# Designing a nanobody against a Sel1 repeat protein

The starting design was a 125-residue nanobody (VHH) modelled against a mostly helical surface of a Sel1 repeat protein from Chromatiaceae.

Target sequence: MPTIHFKTAMAITGFSRATLWRRIKDHPGTSETLGKPKGLRHTRIDLDSALAWAGLMLEDEDRALIPAADAGDAAAQLELGLLFLALTQPECAAHWLHLAAAQEDADAMQWLGKLSARGEGVEQDETKAIEWIKKAAEHGHVIARRQVAELGL

Starting nanobody: EVQLLESGGGLVQPGGSLRLSCAASGRTSRINLMGWFRQAPGKGREFVATIEPIYGDPYYGDSVKGRFTISRDNSKNTAYLQMNSLRAEDTAVYYCAAGRRGPAYVEREEGYDYWGQGTQVTVSS

Predicted complex (target, then binder):
């Protein structure tokens, strides 16, 4: 029953835009388009179909994160990002952490610092990692504040 | 649900060592922090140490830094707290705790969703 934006389907499956369009074409009735013109912003995909195509077996509580994150809930975006880290899918995780960080979630900023320092799901970049840590500290992150203080940043 | 099974603890002389264990079972894929709090008689719970499971980064309370070491065996979903140079002030019930939240809540009880039954550590001459 739940549908998600096309972009969210890409971010949970790791599929390219072309791959998702091919799956929709091959499985009629798994998507709907609202409004005009047609395109990525207006196409929604059946959540269960997207999960099945990706081979993702999620318990109900984890599955419920996806519609909430799709709707812009920052806490759900953080939790979904951490779920993908636990599933060893850091590229998907980085996407959701960036969305949560854009909504000023300090935990997401701290995690992006870790990912940037390690090159997990994003290119390794210590300058970017430090920028994320500073931003998290500015938003009240306890550990990031200690890191900034200890490093003289 | 997540269940936390604690072991270790007991009576030890000042300067001695103990090792606590906490094994998690159930829906462990959503655990982002796993660690210990402690509670001395008549006091509130005090943060001791926690470890995040993905990269293994440890976090310590100031009163135990340098004396306690937290580690994790990911294959067993088990955390360990090695307690060295124990002092009478370390006497408390030690509670294993696990949480879904990130490091912003590392020292706060509100960041931990699951709790063990507690194990007694007594440091006495």
């Amino acid at each position: 029953m739940p549908t998600i934006h096309f972009k969210t389907a890409m971010a949970i499956t790791g599929f390219s835009r072309a791959t998702l369009w091919r799956r929709i074409k091959d499985h009629p009735g798994t998507s709907e388009t609202l409004g005009k013109p047609k395109g990525l912003r207006h196409t929604r995909i059946d959540l269960d179909s997207a999960l099945a195509w990706a081979g993702l077996m999620l318990e109900d509580e984890d599955r419920a994160l996806i519609p909430a994150a799709d709707a812009g809930d920052a806490a759900a975006q953080l939790e979904l990002g951490l779920l993908f880290l636990a599933l060893t899918q850091p590229e998907c995780a980085a996407h959701w952490l960036h969305l949560a960080a854009a909504q000023e979630d300090a935990d997401a900023m701290q995690w992006l610092g870790k990912l940037s320092a390690r090159g997990e799901g994003v290119e390794q970049d210590e300058t970017k990692a430090i920028e994320w840590i500073k931003k998290a500290a500015e938003h009240g992150h306890v550990i990031a504040r200690r890191q900034v203080a200890e490093l003289g940043l | 649900e997540v269940q936390l099974l604690e072991s270790g603890g007991g009576l030890v002389q000042p300067g001695g060592s103990l090792r606590l264990s906490c094994a998690a079972s159930g829906r462990t894929s959503r655990i982002n922090l796993m660690g210990w709090f402690r509670q001395a008689p008549g006091k509130g719970r005090e943060f001791v140490a926690t470890i995040e499971p993905i990269y293994g980064d440890p976090y310590y309370g100031d009163s135990v830094k340098g004396r306690f070491t937290i580690s994790r065996d990911n294959s067993k979903n088990t955390a360990y707290l090695q307690m060295n140079s124990l002092r009478a002030e370390d006497t408390a019930v030690y509670y294993c705790a696990a949480g879904r939240r990130g490091p912003a809540y590392v020292e706060r009880e509100e960041g931990y969703d699951y709790w063990g039954q507690g194990t007694q550590v007594t440091v006495s001459s």

All structures and binding effects here were computed, not measured, and may be mistaken. Numbering is sequential along each chain and follows no antibody scheme.

The binder's CDR1 faced an acidic patch, with R27 pairing with target E59 and E61, and R30 with target D62 and E79. CDR2 covered the target's W111 and surrounded its K114. CDR3 reached from target E79 to D107, H141, I143 and R146. Each variant was built on the best design so far, the incumbent, and compared with it.

## CDR2 and the surface around target W111 and K114

Y55E+A104V in the binder was expected to lower affinity sharply. Binder Y55 had lain against target W111, K114, R118 and E120, while the backbone of A104 hydrogen-bonded to target D107 and H141. The variant could not be placed reliably on the target. Glutamate lacks the ring's broad surface and valine may have crowded the backbone bonds, but the two effects could not be separated.

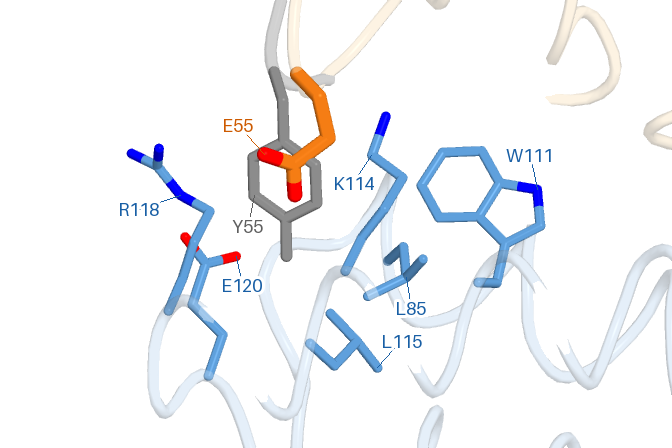
Y55E near target W111, K114, R118 and E120, with the old side chain in gray, the new one in orange and target residues in blue. In every panel, a dashed line is a polar contact in that particular model; a bond that most other predictions lack is treated as absent in the text.

Relative to the incumbent, Y55R+D57N made the predicted interaction much weaker. Binder D57 had formed a salt bridge with target K114, and no dependable binding mode emerged for the variant. Together the mutations removed a negative charge and added a positive one near target K114 and R118, probably a poor match for that basic patch.

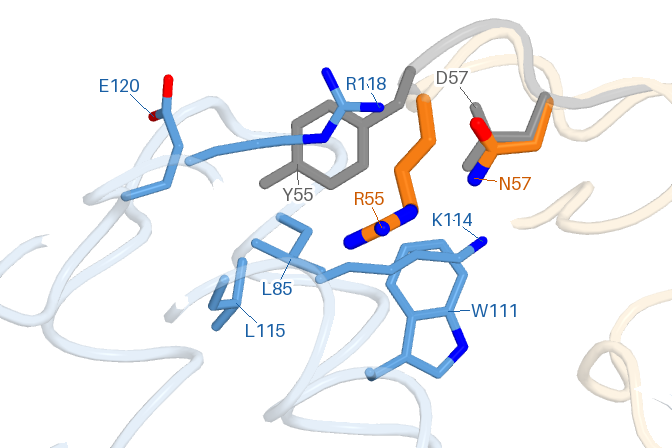
Y55R+D57N laid onto the earlier design's pose, with target W111, K114, R118 and E120.

Under Y59I, modelled binding was far worse. The binder's tyrosine had hydrogen-bonded to target K114 and rested against I143. Isoleucine is hydrophobic but shorter and has no hydroxyl, so it probably could not bridge the two. Its own contacts stayed unknown because the complex was too uncertain.

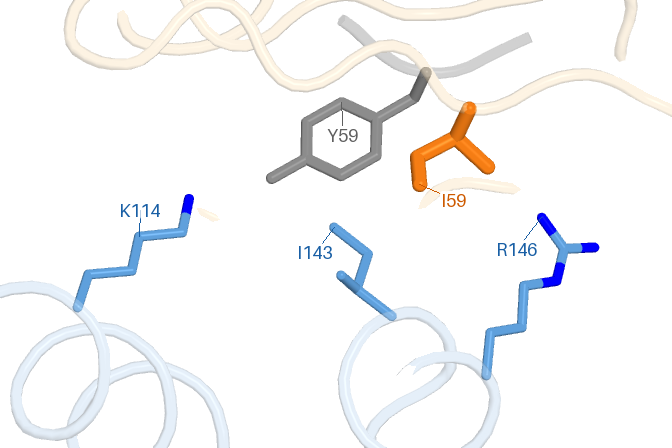
Y59I with target K114, I143 and R146.

A quick pass on P58A suggested that it was binding-neutral. Neither proline nor alanine held a consistent contact with the target, and the loop apparently did not need proline's rigidity here. The incumbent was kept.

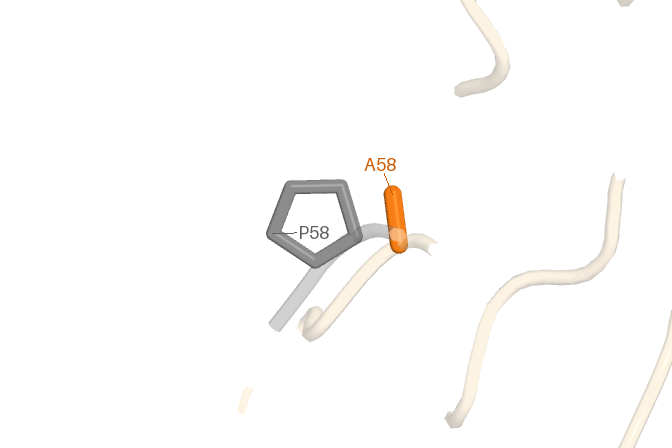
P58A, with no target residue close enough to draw.

Once I54S was introduced, the nanobody became a much weaker binder in the prediction. Its I54 had nestled against target L85 and W111. A small, polar serine would leave that greasy surface poorly covered, which may explain why the variant found no settled position.

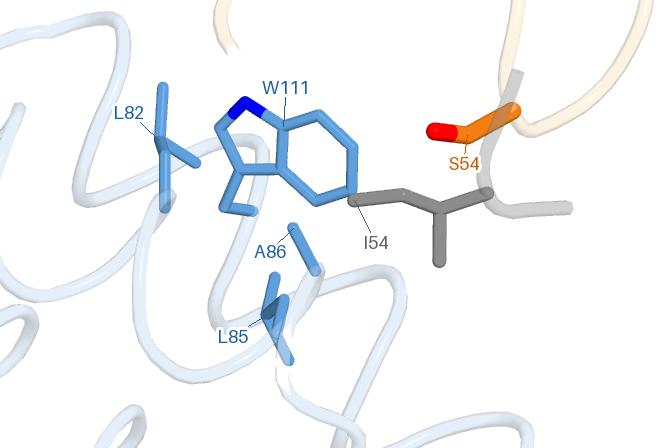
I54S with target L82, L85, A86 and W111.

In comparison to the incumbent, the binder carrying I54V showed a predicted loss of affinity, milder than with serine. Its placement was also uncertain. Valine keeps the hydrophobic branch but is one carbon shorter, suggesting that target L85 and W111 called for isoleucine's reach as well as its chemistry.

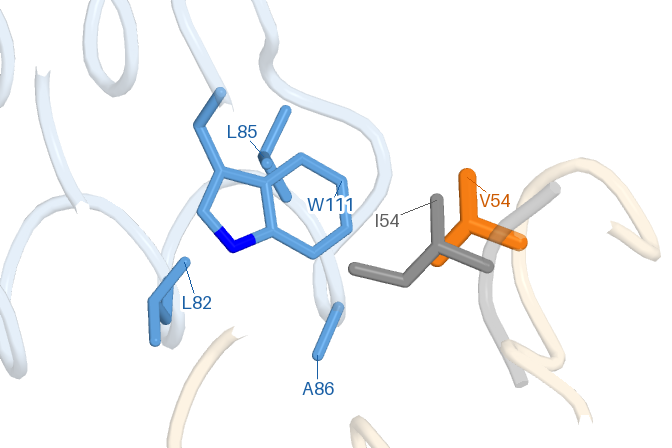
I54V with target L82, L85, A86 and W111.

E52I+G102S was expected to reduce affinity greatly. Binder E52 had formed a salt bridge with target K114, and G102 in CDR3 had only grazed target D107 and W111. No trustworthy complex was obtained. The missing charge was a plausible cause, as was a side chain where glycine had left room.

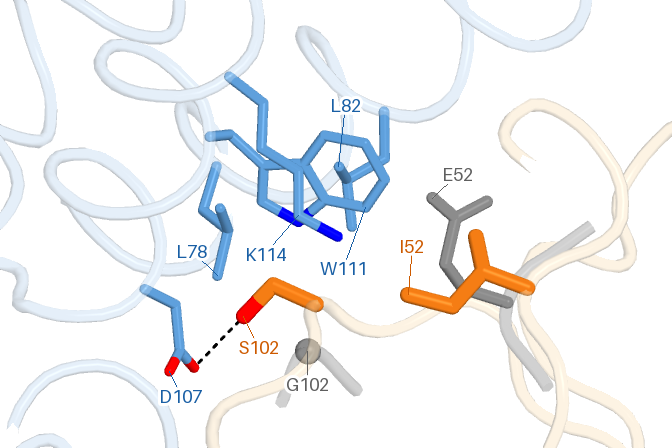
E52I+G102S with target L82, D107, W111 and K114.

Against the incumbent, Y55L+G102L made the computed interaction far weaker, and the binding mode was unresolved. Leucine kept some hydrophobic character at binder position 55 but lost the flat ring, while adding bulk at 102 near target D107 and W111. Either mutation could have been responsible.

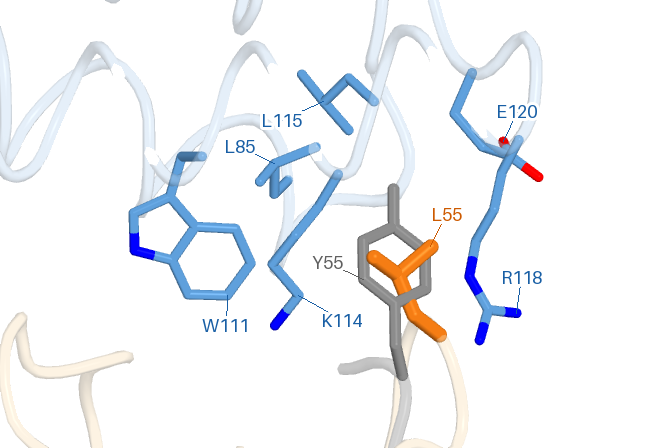
Y55L with target L85, W111, K114, L115, R118 and E120.

With Y59K, predicted binding was much worse, again with no reliable placement. Lysine would put a positive charge near target K114 and R146. Since uncharged isoleucine had also fared badly, the simpler inference was that the tyrosine itself mattered, with its ring on target I143 and its hydroxyl at K114.

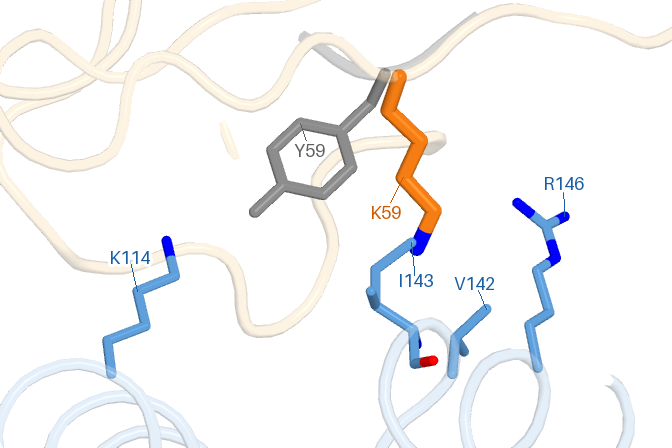
Y59K laid onto the earlier design's pose, with target K114, V142, I143 and R146.

## CDR3 and the charged contacts across the interface

A quick pass on V106A predicted that it helped binding. The binder's valine had leaned on target I143, whereas alanine only brushed V142. Elsewhere, binder Y60 gained a backbone hydrogen bond to target R146. The smaller side chain may have let the surfaces settle together differently. This variant became the incumbent.

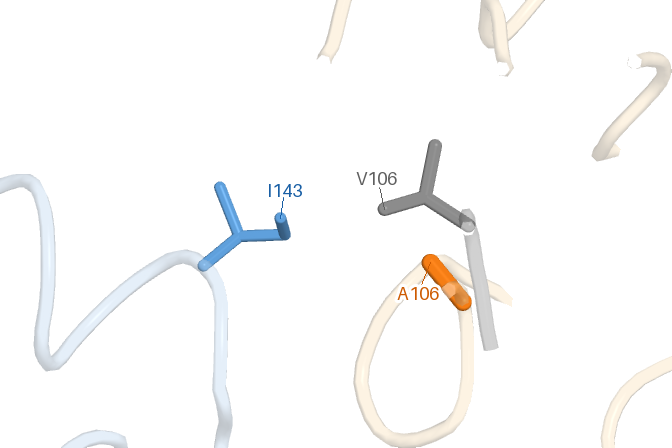
V106A with target I143.

Once E52N+D57A was introduced, the nanobody was predicted to be a far weaker binder. Both binder carboxylates had paired with target K114, and E52 also lay against W111. The variant had no well-defined position on the target. Losing the negative charge around K114 was the likely reason, though the share of each mutation was unknown.

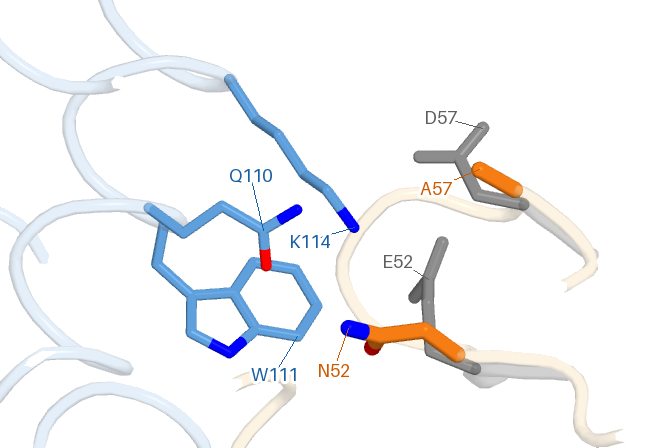
E52N+D57A laid onto the earlier design's pose, with target Q110, W111 and K114.

Compared with the incumbent, the binder carrying R30E showed a large loss of predicted affinity. In CDR1, R30 had formed salt bridges with target E61, D62 and E79. The modelled complex became unreliable, consistent with the charge reversal turning attraction into repulsion.

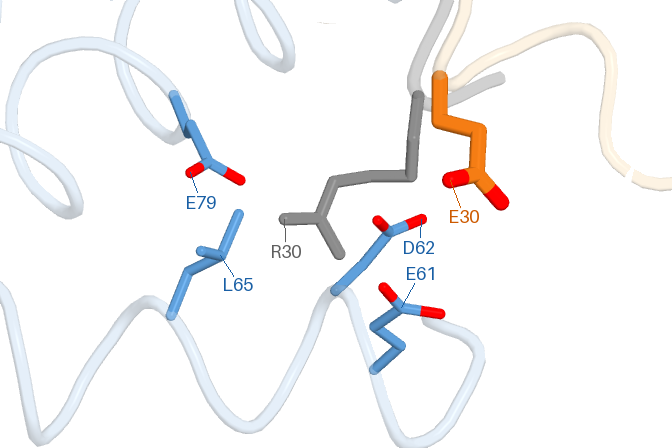
R30E with target E61, D62, L65 and E79.

S29H+G102Y was expected to lower affinity. Binder position 29 traded a glancing contact with target D62 for one with E59. Y102 lay against target L82 and W111, but without glycine's backbone hydrogen bond to D107. Binder Y59 regained its hydrogen bond to target K114, and R101 paired with target E79.

However, binder R30 lost its salt bridge to that same E79, N32 left target L82, and P103 left target H141. The new ring may have displaced its neighbours, although its effect was not isolated from the histidine's.

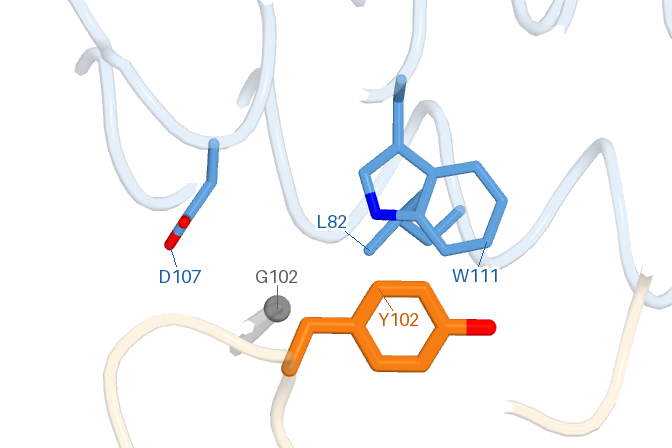
G102Y with target L82, D107 and W111.

Relative to the incumbent, E107V made the modelled interaction weaker. The binder's glutamate had formed a salt bridge with target R146, and valine rested on V142 instead. Binder Y59 bonded to target K114, A104 met target D107, and P103 lost target I143 while gaining W111. These new contacts apparently did not make up for the charge pair.

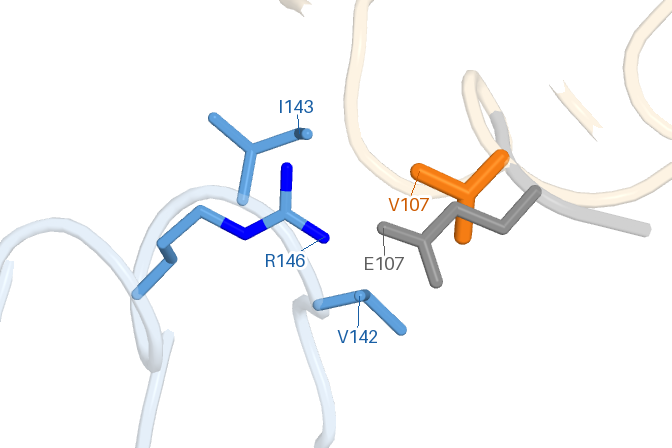
E107V with target V142, I143 and R146.

## Loop positions around the edges of the interface

Under S29L+P103L, predicted binding was better. Where binder S29 had just skimmed target D62, leucine reached a hydrophobic patch of target L83, A86 and L87. Binder P103 had sat against target H141 and I143, whereas L103 made a backbone hydrogen bond to target D107. Unlike proline, leucine has a backbone NH to donate.

Binder Y59 also recovered its bond to target K114, while R30 lost its salt bridge to target E61. Either leucine could have driven the gain, and both were carried into the new incumbent.

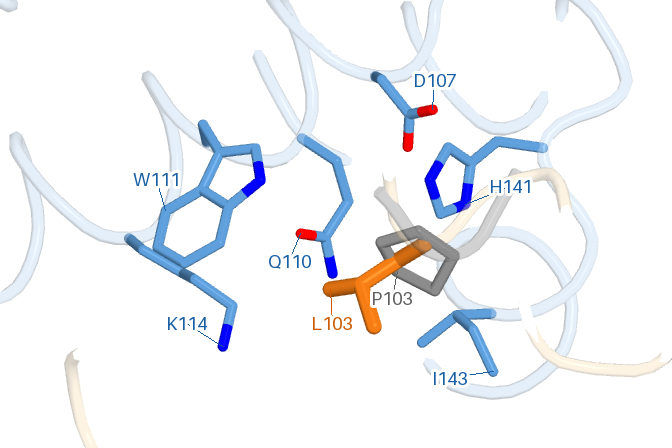
P103L with target D107, Q110, W111, K114, H141 and I143.

A quick pass on P53T+R108E pointed to stronger predicted binding. Neither binder position engaged the target consistently, before or after. Binder L103 gained contact with target I143 and E107 with target V142, while L29 lost target A86. The contacts did not clearly explain the gain; altered loop shape or overall charge may have contributed. Both mutations were kept.

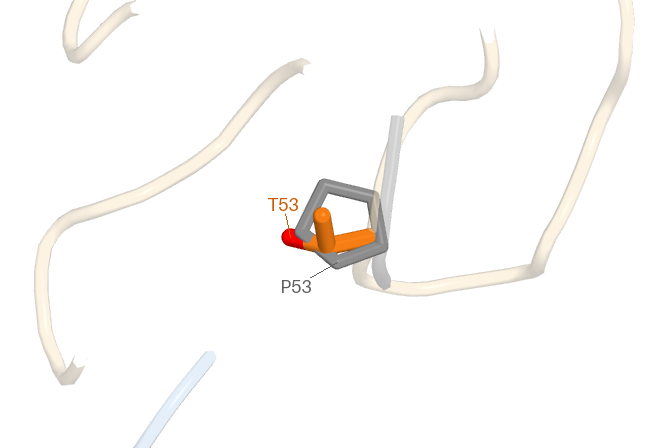
P53T, with no target residue near enough to draw.

## The resulting design

The best design overall carried S29L+P53T+P103L+V106A+R108E. It was predicted to bind far better than the start, with a confidently modelled interface.

Final nanobody: EVQLLESGGGLVQPGGSLRLSCAASGRTLRINLMGWFRQAPGKGREFVATIETIYGDPYYGDSVKGRFTISRDNSKNTAYLQMNSLRAEDTAVYYCAAGRRGLAYAEEEEGYDYWGQGTQVTVSS

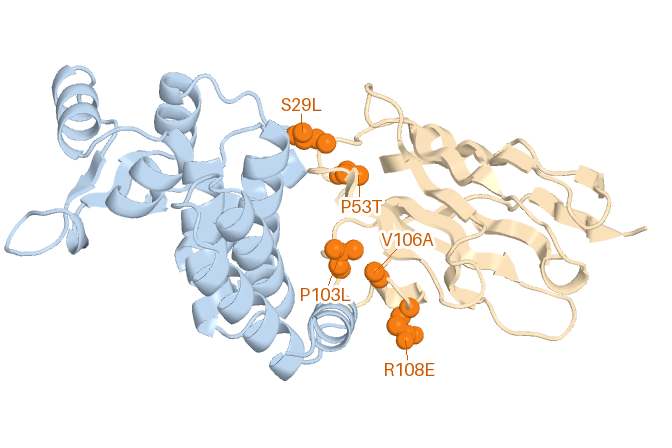
The whole final complex, with the target in pale blue, the binder in pale orange and side chains that differ from the start as orange spheres.

## What the target wanted from a binder

At the centre, the predictions favoured a full-sized hydrophobic side chain at binder I54, against target L85 and W111, and tyrosine at binder 59, between target K114 and I143. They also supported keeping binder Y55 over target W111 and the acids E52 and D57 around target K114, although those positions were only mutated in pairs.

On the flanks, they favoured complementary charge, with binder R30 in the acidic patch of target D62 and E79, and binder E107 opposite target R146. In CDR3 they preferred alanine to valine at 106, and the best model had the backbone of G102, L103 and A104 hydrogen-bonded to target D107. Binder L29 against target L83 and L87 suited the site, though it was only tested alongside L103. T53 and E108 likewise helped only as a pair, for no clear reason.

The predictions argued against shrinking binder I54, replacing Y59, reversing the charge of R30 or making E107 hydrophobic. More tentatively, they argued against replacing Y55, removing the acids around target K114 or adding a side chain at G102.